Biochemist: Our target is the ubiquinol-cytochrome c chaperone domain-containing protein from Hyphomonadaceae. The sequences are:
Target: MAVWQAESTHMMFLSRLFPHRARKSEAASRILEGLTAQARQPVLFAENRIRDTFDGRFEAIALHSALLVRRLNAVGPAGNELVSVVMNRLFSQFDYAYRQNAVGDLVVGKKMRKLAEAFAGRMKAYQAGLDGNEPLNEVIFRNLFNGAEGADTEAMTSYVRAVSEKLADSSDDEMLGGRFEWPAADAFFMN
Starting binder: FKFDFDADNFEEQFDELKEYAKETAKEEGREDAEEELEGVDQEGLLPGFAHFLLKFIVRYFLR

Predicted complex (target, then binder):
Amino acid sequence: MAVWQAESTHMMFLSRLFPHRARKSEAASRILEGLTAQARQPVLFAENRIRDTFDGRFEAIALHSALLVRRLNAVGPAGNELVSVVMNRLFSQFDYAYRQNAVGDLVVGKKMRKLAEAFAGRMKAYQAGLDGNEPLNEVIFRNLFNGAEGADTEAMTSYVRAVSEKLADSSDDEMLGGRFEWPAADAFFMN
Amino acid sequence: FKFDFDADNFEEQFDELKEYAKETAKEEGREDAEEELEGVDQEGLLPGFAHFLLKFIVRYFLR
Repeated sequence: MAVWQAESTHMMFLSRLFPHRARKSEAASRILEGLTAQARQPVLFAENRIRDTFDGRFEAIALHSALLVRRLNAVGPAGNELVSVVMNRLFSQFDYAYRQNAVGDLVVGKKMRKLAEAFAGRMKAYQAGLDGNEPLNEVIFRNLFNGAEGADTEAMTSYVRAVSEKLADSSDDEMLGGRFEWPAADAFFMN
Repeated sequence: FKFDFDADNFEEQFDELKEYAKETAKEEGREDAEEELEGVDQEGLLPGFAHFLLKFIVRYFLR
């Protein structure tokens, strides 16, 4: 049996003895897949929406991450632990992507540090908007759209609120298991 | 470092790790890393993301 297949067998054995850890690993994978799939939906990207560029894709994933992190925080310590796992895996995907695009090791480290700083800034900004400490539409305009005139901020703000509400409607157990649904984005955007 | 979501002193532990990482970068002559650490801050972040950043500092600033 290959070493990587032995790793999977090891996880299954440990899950019998420590089922809580095994369930979090599977849940984190489902959550990360759902998060990235939701953030990459083509309907989010257009001239009057998110730019279909590396920067725009970063902004989309940061926004959706903020919504997810907020919801899992409301679960309590178990939700916050899951956030830490999911975010670590997401950033590992960023690291892998940089390395696969012929970015040298020294440059990857610098890019990862800058990425984390920017992402943290987005987390703070979206929480302020979602808490009502700033107008959410203004947070979206500045961060998601980088102040671009012509962006349909009203439609995007409605979508973001619907995501927040949909996640809030899921039970804590559904959230912790990664068995929750995101809202359909198509309904919020005119083609 | 031992990190715990329910530790009363998480903010202090984060700041201590950040200062340790700054001193390490300074001693190793990594000026860019030292400056970049000043931009990494747990204040205003929800606990799960802050915990991730703490692990991030270990990985990308202290290797």
Everything we discuss, structures and effects on binding alike, is computed; none of it has been checked by experiment. We are deciding which designs to keep, so should the D41S, L45G, Y60Q variant of the binder bind worse than the reference, here the starting design?

Structural biologist: Yes, far worse, by prediction. Binder Asp41, in helix 2, loses its salt bridge with target Lys124 as serine. Leu45, in the following loop, packs on target Ala120 and Lys124; glycine keeps only a backbone hydrogen bond to Asn73. In helix 3, Tyr60 hydrogen-bonds to Asp95 and packs on Met112, while glutamine makes only slight contact there. Probably the lost side-chain packing hurts, though the three changes can't be separated. The reference stands.

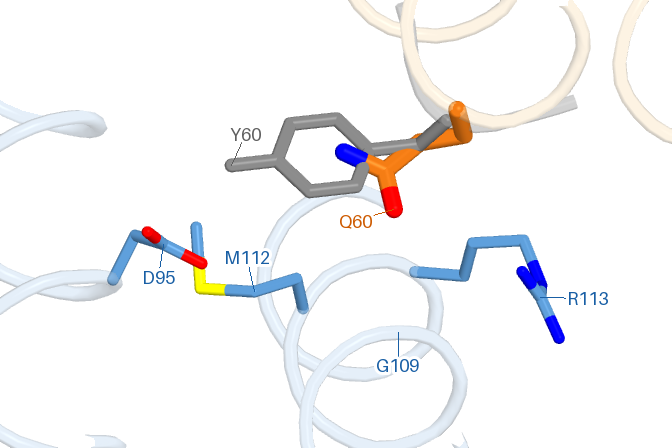
Close-up of Y60Q, with the old side chain gray, the new one orange and the target's Asp95, Gly109, Met112 and Arg113 blue. Dashes in these pictures mark polar contacts in a single prediction; some don't hold up in repeat predictions, and the text doesn't count them.

Biochemist: Statement: L45Q, F52Q and F56W together would impair recognition of the target. True?

Structural biologist: True, and the predicted loss is large. In the reference, Phe52 packs on target Met87, Asn88 and Phe91, and Phe56 on Phe91, Met112, Arg113 and Ala116, both from helix 3. The variant has no reliable predicted placement, so its new contacts can't be read. Polar glutamine is plausibly a poor substitute for Phe52 on this greasy surface. The set is dropped.

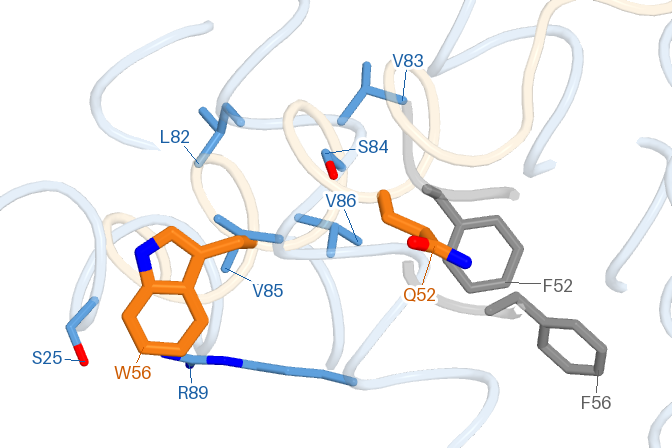
Close-up of F56W and F52Q laid onto the earlier design's pose, with the target's Ser25, Leu82, Val83, Ser84, Val85, Val86 and Arg89.

Biochemist: True or false: relative to the reference, F52Y, F56V and F61H would favor binding.

Structural biologist: False; binding is predicted to be much weaker. Again the model can't place the variant confidently. What is at stake is the packing of Phe52 and Phe56, plus that of Phe61, near the binder's end, on target Arg113. Valine is much smaller than phenylalanine, so it likely fills less of the space at 56. The reference is unchanged.

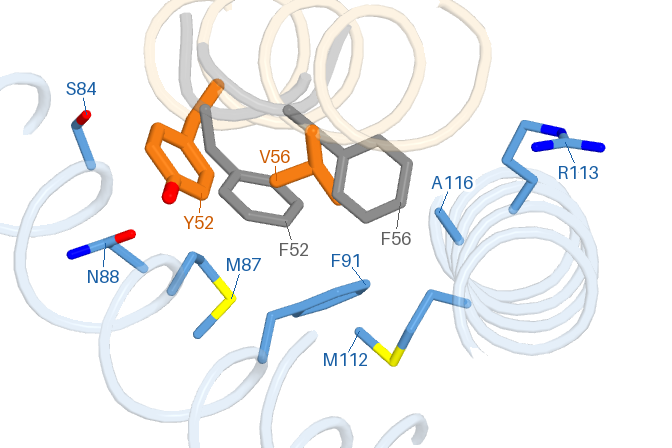
Close-up of F52Y and F56V, with the target's Ser84, Met87, Asn88, Phe91, Met112, Arg113 and Ala116.

Biochemist: In which direction do F49L, F56Q and F61L push binding?

Structural biologist: Downward, by a wide predicted margin. Phe49, early in helix 3, packs on target Met87, Phe119, Ala120 and Met123; leucine keeps only Phe119 and Met123. Gln56 gains a hydrogen bond to Asn88 but, of Phe56's packing partners, holds only Phe91. Leu61 still packs on Arg113. The likely cost is lost aromatic surface, so this set goes no further.

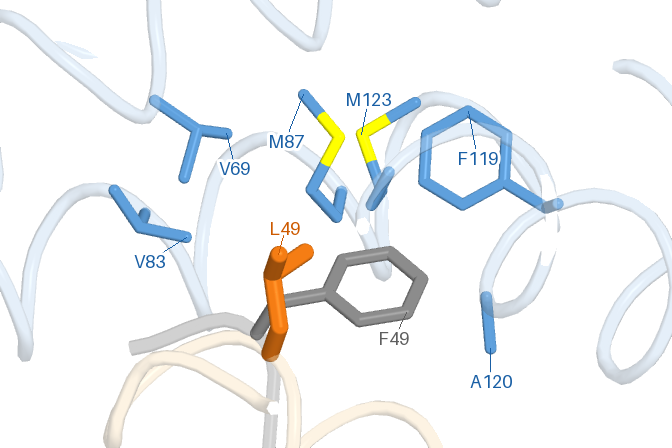
Close-up of F49L, with the target's Val69, Val83, Met87, Phe119, Ala120 and Met123.

Biochemist: What would you expect if F5Y, F52Y and F56M were applied to the same reference?

Structural biologist: Weaker binding, according to the model. Phe5, in the loop before helix 1, packs on target Asn80 and Glu81, but tyrosine only grazes Asn80. Tyr52 keeps all of Phe52's partners. Met56 stays on Arg113 and Ala116 but leaves Phe91 and Met112, perhaps because it lacks a flat ring. The reference holds.

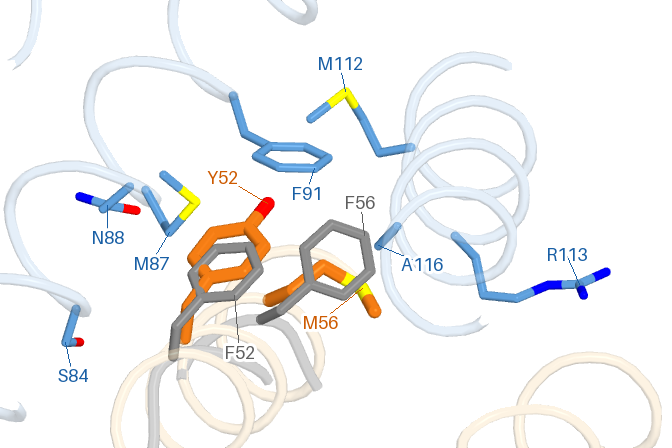
Close-up of F52Y and F56M, with the target's Ser84, Met87, Asn88, Phe91, Met112, Arg113 and Ala116.

Biochemist: Should the L46F, H51L, K55Y, I57L variant bind worse than the reference?

Structural biologist: Yes, worse, as modelled. Phe46, in the loop, packs on the same target residues as Leu46: Val69, Arg70, Asn73 and Gln127. In helix 3, Leu51 can't replace His51's hydrogen bond to Ser84, while Tyr55 reaches Leu14 and Leu57 reaches Arg113. The whole pose shifts, so the contacts don't settle the cause. These four are set aside.

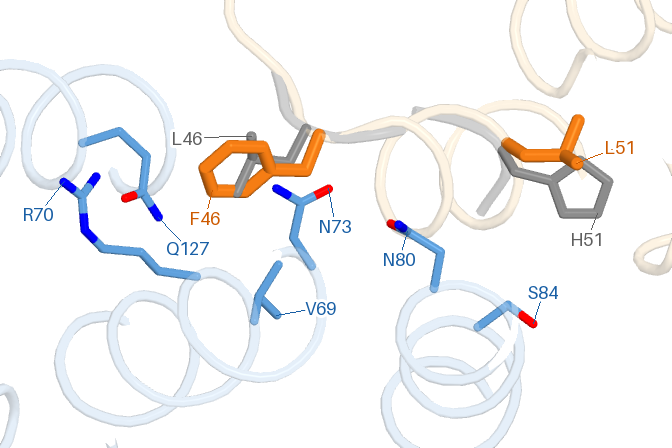
Close-up of L46F and H51L, with the target's Val69, Arg70, Asn73, Asn80, Ser84 and Gln127.

Biochemist: Statement: F5H, F49Y, F56L and Y60E would impair recognition. True?

Structural biologist: True; the predicted drop is large. His5 keeps Asn80 and Glu81 and adds Pro77. Tyr49 retains Phe49's packing and adds a hydrogen bond to the backbone of target Ala116. Leu56 loses Met112. Glu60 keeps none of Tyr60's contacts and packs only on Gly109; a negative charge near Asp95 is probably unwelcome. The reference stays.

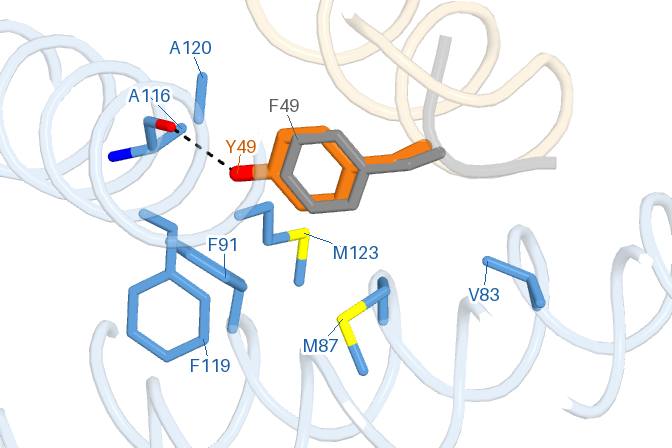
Close-up of F49Y, with the target's Val83, Met87, Phe91, Ala116, Phe119, Ala120 and Met123.

Biochemist: True or false: G39A, D41P, L45F and P47V would favor binding.

Structural biologist: False; the model predicts weaker binding. Pro41 packs on target Lys124 but can't form Asp41's salt bridge. Phe45 holds Ala120 and Lys124 just as Leu45 does, Val47 packs on Asn80, and position 39 only skims Glu117 either way. Proline tends to disrupt helices, which may be the cost at 41. None of the four is kept.

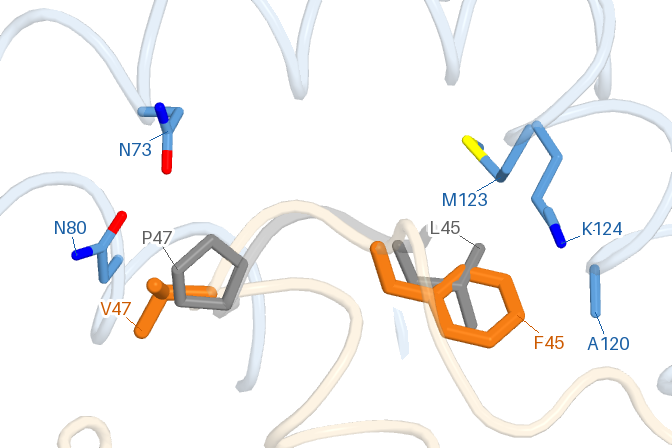
Close-up of L45F and P47V, with the target's Asn73, Asn80, Ala120, Met123 and Lys124.

Biochemist: In which direction do F5H, G44F and F49W push binding?

Structural biologist: Downward, and far, by prediction. The model offers no trustworthy pose, so only the old contacts are informative: Phe5 on target Asn80 and Glu81, Gly44 just brushing Lys124, and Phe49 in its four-residue patch. The added bulk at 44 and 49 may be hard to accommodate. The reference is still the starting design.

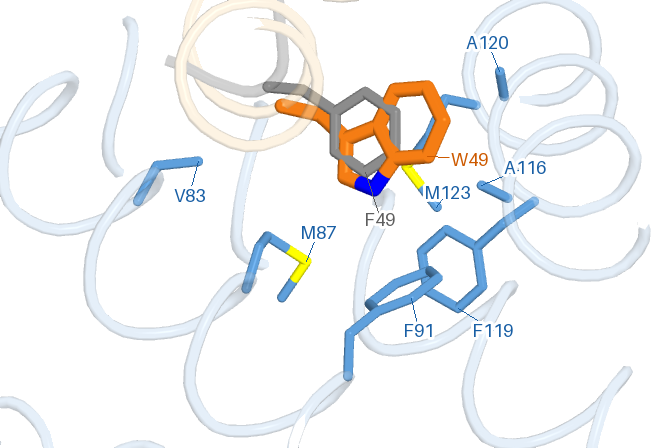
Close-up of F49W laid onto the earlier design's pose, with the target's Val83, Met87, Phe91, Ala116, Phe119, Ala120 and Met123.

Biochemist: What would you expect from F1M, L45F, L46Y and F61Y?

Structural biologist: Stronger binding, the model predicts. Tyr46 keeps Leu46's packing and adds a hydrogen bond to target Arg70, an apt pairing of ring and hydroxyl. Phe45 adds Met123 to Ala120 and Lys124, Tyr61 still packs on Arg113, and position 1 touches nothing in either form. Binder Arg59 also gains a salt bridge with Asp95. No single change can claim the credit, but all four are carried forward as the new reference.

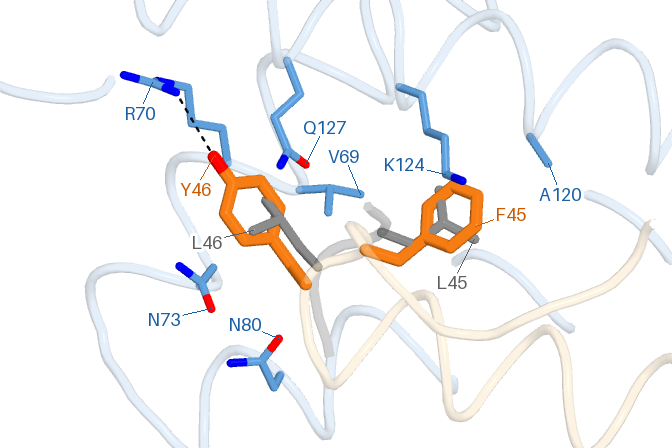
Close-up of L46Y and L45F, with the target's Val69, Arg70, Asn73, Asn80, Ala120, Lys124 and Gln127.

Biochemist: Against that new reference, should E36K, G44A, F49W and Y61L bind worse?

Structural biologist: Yes, far worse, by prediction. In helix 2, Glu36 pairs with target Arg113, whereas Lys36 pairs with Glu117 instead. Ala44 loses Gly44's backbone hydrogen bond to Gln127. Trp49 touches the same four residues as Phe49, and Leu61 stays on Arg113. Tryptophan's extra size may strain the fit at 49, but the contacts don't prove it. The substitutions are discarded.

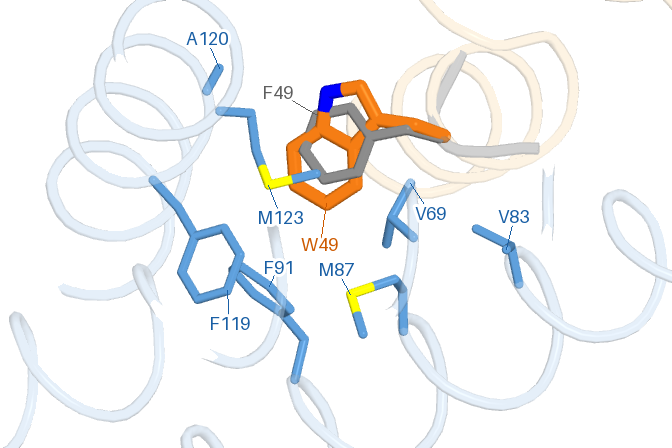
Close-up of F49W, with the target's Val69, Val83, Met87, Phe91, Phe119, Ala120 and Met123.

Biochemist: Statement: F45G, F52W, R59Y and Y60R would impair recognition. True?

Structural biologist: True, with a large predicted loss and no dependable pose. The reference has Phe45 on target Ala120, Met123 and Lys124, Phe52 on its helix 3 patch, and Arg59 and Tyr60 both bonded to Asp95. Glycine has no side chain to pack with, a likely part of the problem. The reference remains.

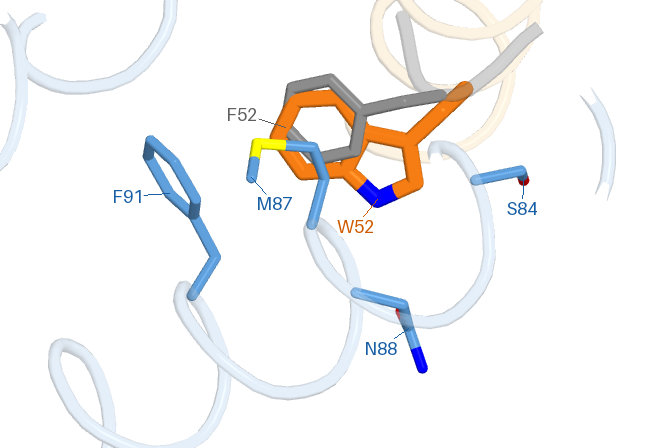
Close-up of F52W, with the target's Ser84, Met87, Asn88 and Phe91.

Biochemist: True or false: K55Y, Y60R and Y61L would favor binding.

Structural biologist: False; much weaker binding is predicted. Tyr55 does reach more of the target, adding Leu14, Leu17 and Phe18 to Lys55's Asn88. But Arg60 gives up Asp95 and Met112 and sits near Arg113, where like charges probably repel, and Leu61 loses its hold on Arg113. This set is rejected.

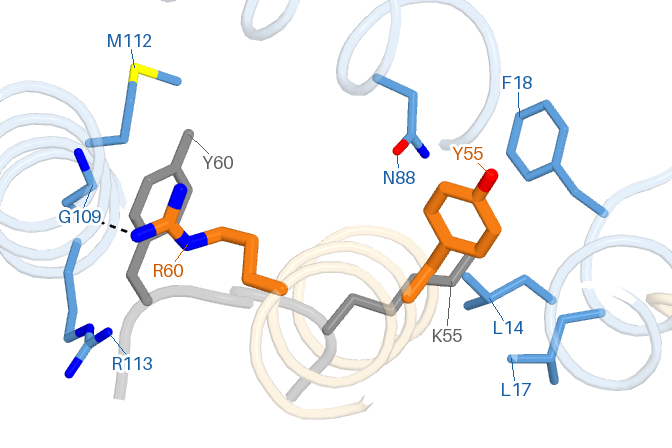
Close-up of K55Y and Y60R, with the target's Leu14, Leu17, Phe18, Asn88, Gly109, Met112 and Arg113.

Biochemist: In which direction do F45L, Y46D and Y61F push binding?

Structural biologist: Downward, the model says. Leu45 keeps only target Lys124. Asp46 keeps Val69 and Asn73 but loses Arg70 and Gln127; it is probably too short and polar to do the ring's work. Phe61 still packs on Arg113. The reference is retained.

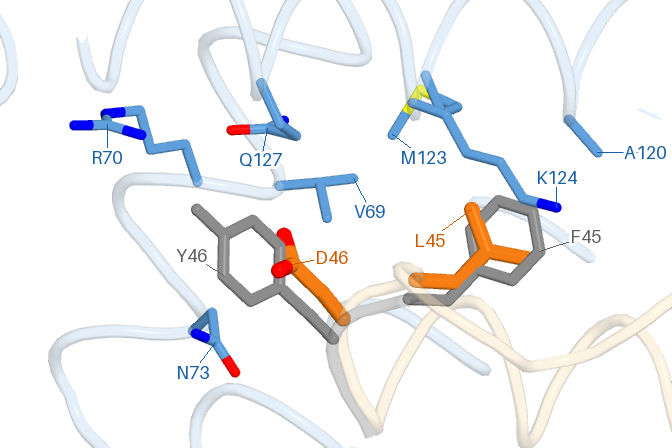
Close-up of Y46D and F45L, with the target's Val69, Arg70, Asn73, Ala120, Met123, Lys124 and Gln127.

Biochemist: What would you expect from E36N, G44L and Y60H?

Structural biologist: Much weaker binding, by prediction. Asn36 swaps the salt bridge with target Arg113 for a hydrogen bond to Glu117, and Leu44 makes no lasting contact. His60 keeps neither Asp95 nor Met112, only a backbone hydrogen bond to Arg113, perhaps because its ring is smaller than tyrosine's. The pose also moves, which blurs the cause. The set is abandoned.

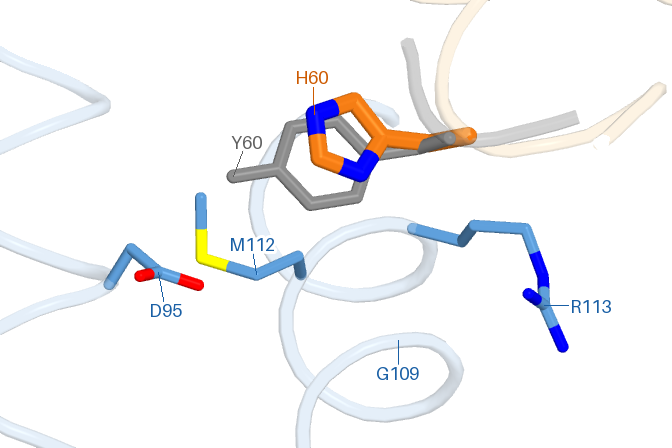
Close-up of Y60H, with the target's Asp95, Gly109, Met112 and Arg113.

Biochemist: Should E36L, Y46L and Y61F bind worse than the reference?

Structural biologist: Yes, worse, as computed. Leu36 contacts nothing, so the salt bridge with target Arg113 goes. Leu46 still packs on Val69, Arg70 and Asn73 but loses Gln127 and, having no hydroxyl, the hydrogen bond to Arg70, a likely cost. Phe61 stays on Arg113. The pose shifts here too, and the reference stands.

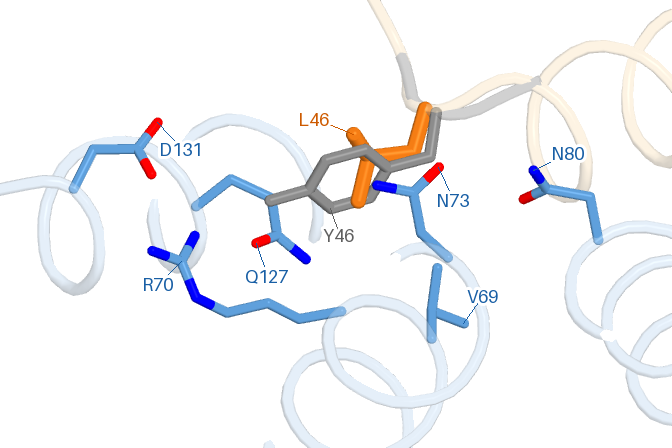
Close-up of Y46L, with the target's Val69, Arg70, Asn73, Asn80, Gln127 and Asp131.

Biochemist: Statement: Q42F, F45L, Y46F and K55S would impair recognition. True?

Structural biologist: True, and the predicted effect is large. Phe46 keeps all of Tyr46's packing but can't hydrogen-bond to target Arg70, which may matter. Leu45 loses Met123, Ser55 loses Asn88, and position 42, late in helix 2, has no lasting contact before or after. The reference is unaltered.

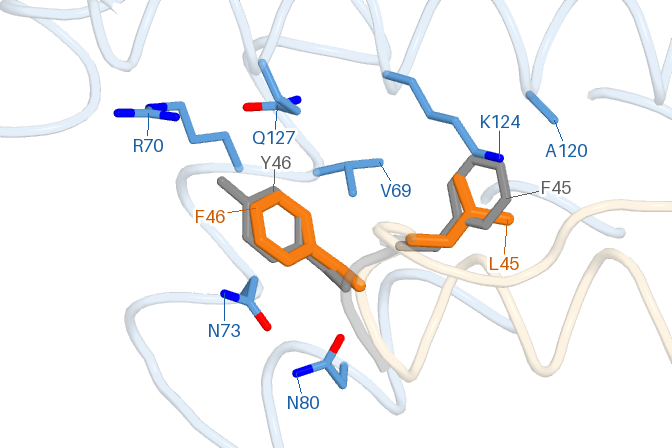
Close-up of Y46F and F45L, with the target's Val69, Arg70, Asn73, Asn80, Ala120, Lys124 and Gln127.

Biochemist: True or false: E36K, E43F and H51F would favor binding.

Structural biologist: True, by prediction. At the end of helix 2, Glu43 offers only a backbone hydrogen bond to target Lys124, while Phe43 packs on Ala120, Met123 and Lys124; that added greasy contact plausibly helps. Lys36 pairs with Glu117 rather than Arg113. Phe51 merely grazes Ser84, losing His51's hydrogen bond. The pose shifts, and the salt bridges from Asp32 to Lys110 and Asp41 to Lys124 disappear. The three substitutions arrive together, so credit is shared, and all join the reference.

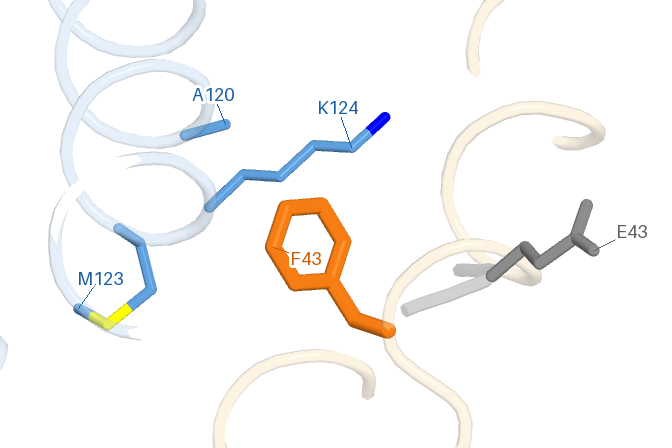
Close-up of E43F, with the target's Ala120, Met123 and Lys124.

Biochemist: Which design does that leave us with?

Structural biologist: This last reference is the best overall, predicted to bind far better than the start. It carries F1M, E36K, E43F, L45F, L46Y, H51F and F61Y.
Final binder: MKFDFDADNFEEQFDELKEYAKETAKEEGREDAEEKLEGVDQFGFYPGFAFFLLKFIVRYYLR

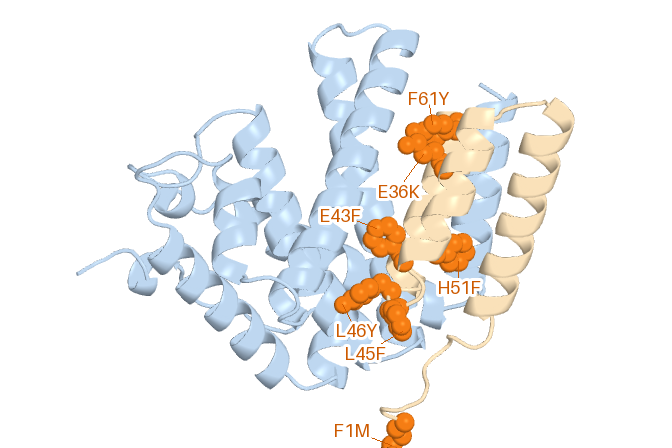
The whole final complex, with the target pale blue, the binder pale orange and the side chains that differ from the start shown as orange spheres.

Biochemist: So what does this target want from a binder?

Structural biologist: The predictions favor an aromatic face on helix 3. Keep phenylalanine at 49, 52 and 56, against the target's Met87, Phe91, Ala116, Phe119, Ala120 and Met123. Every set that altered one of them ranks lower, even some that preserve the contacts, so touching the right residues isn't enough. Keep Tyr60, which combines packing on Met112 with a hydrogen bond to Asp95; sets with Gln, Glu, Arg or His there all fall far behind.

In the loop, tyrosine suits 46, where it can both pack and hydrogen-bond beside Arg70 and Gln127. Phenylalanine at 43 and 45 appears in the best design, next to the Ala120 to Lys124 stretch and Asn73. Position 36 depends on context: lysine occurs in both a poor set and the best one. The salt bridges of Asp32 and Asp41 look dispensable, since the best design lacks them.

Avoid trimming or adding polarity along the aromatic face, and be wary of bulk at 44 and 49. Since every round mixes several substitutions, these are leanings, not isolated effects.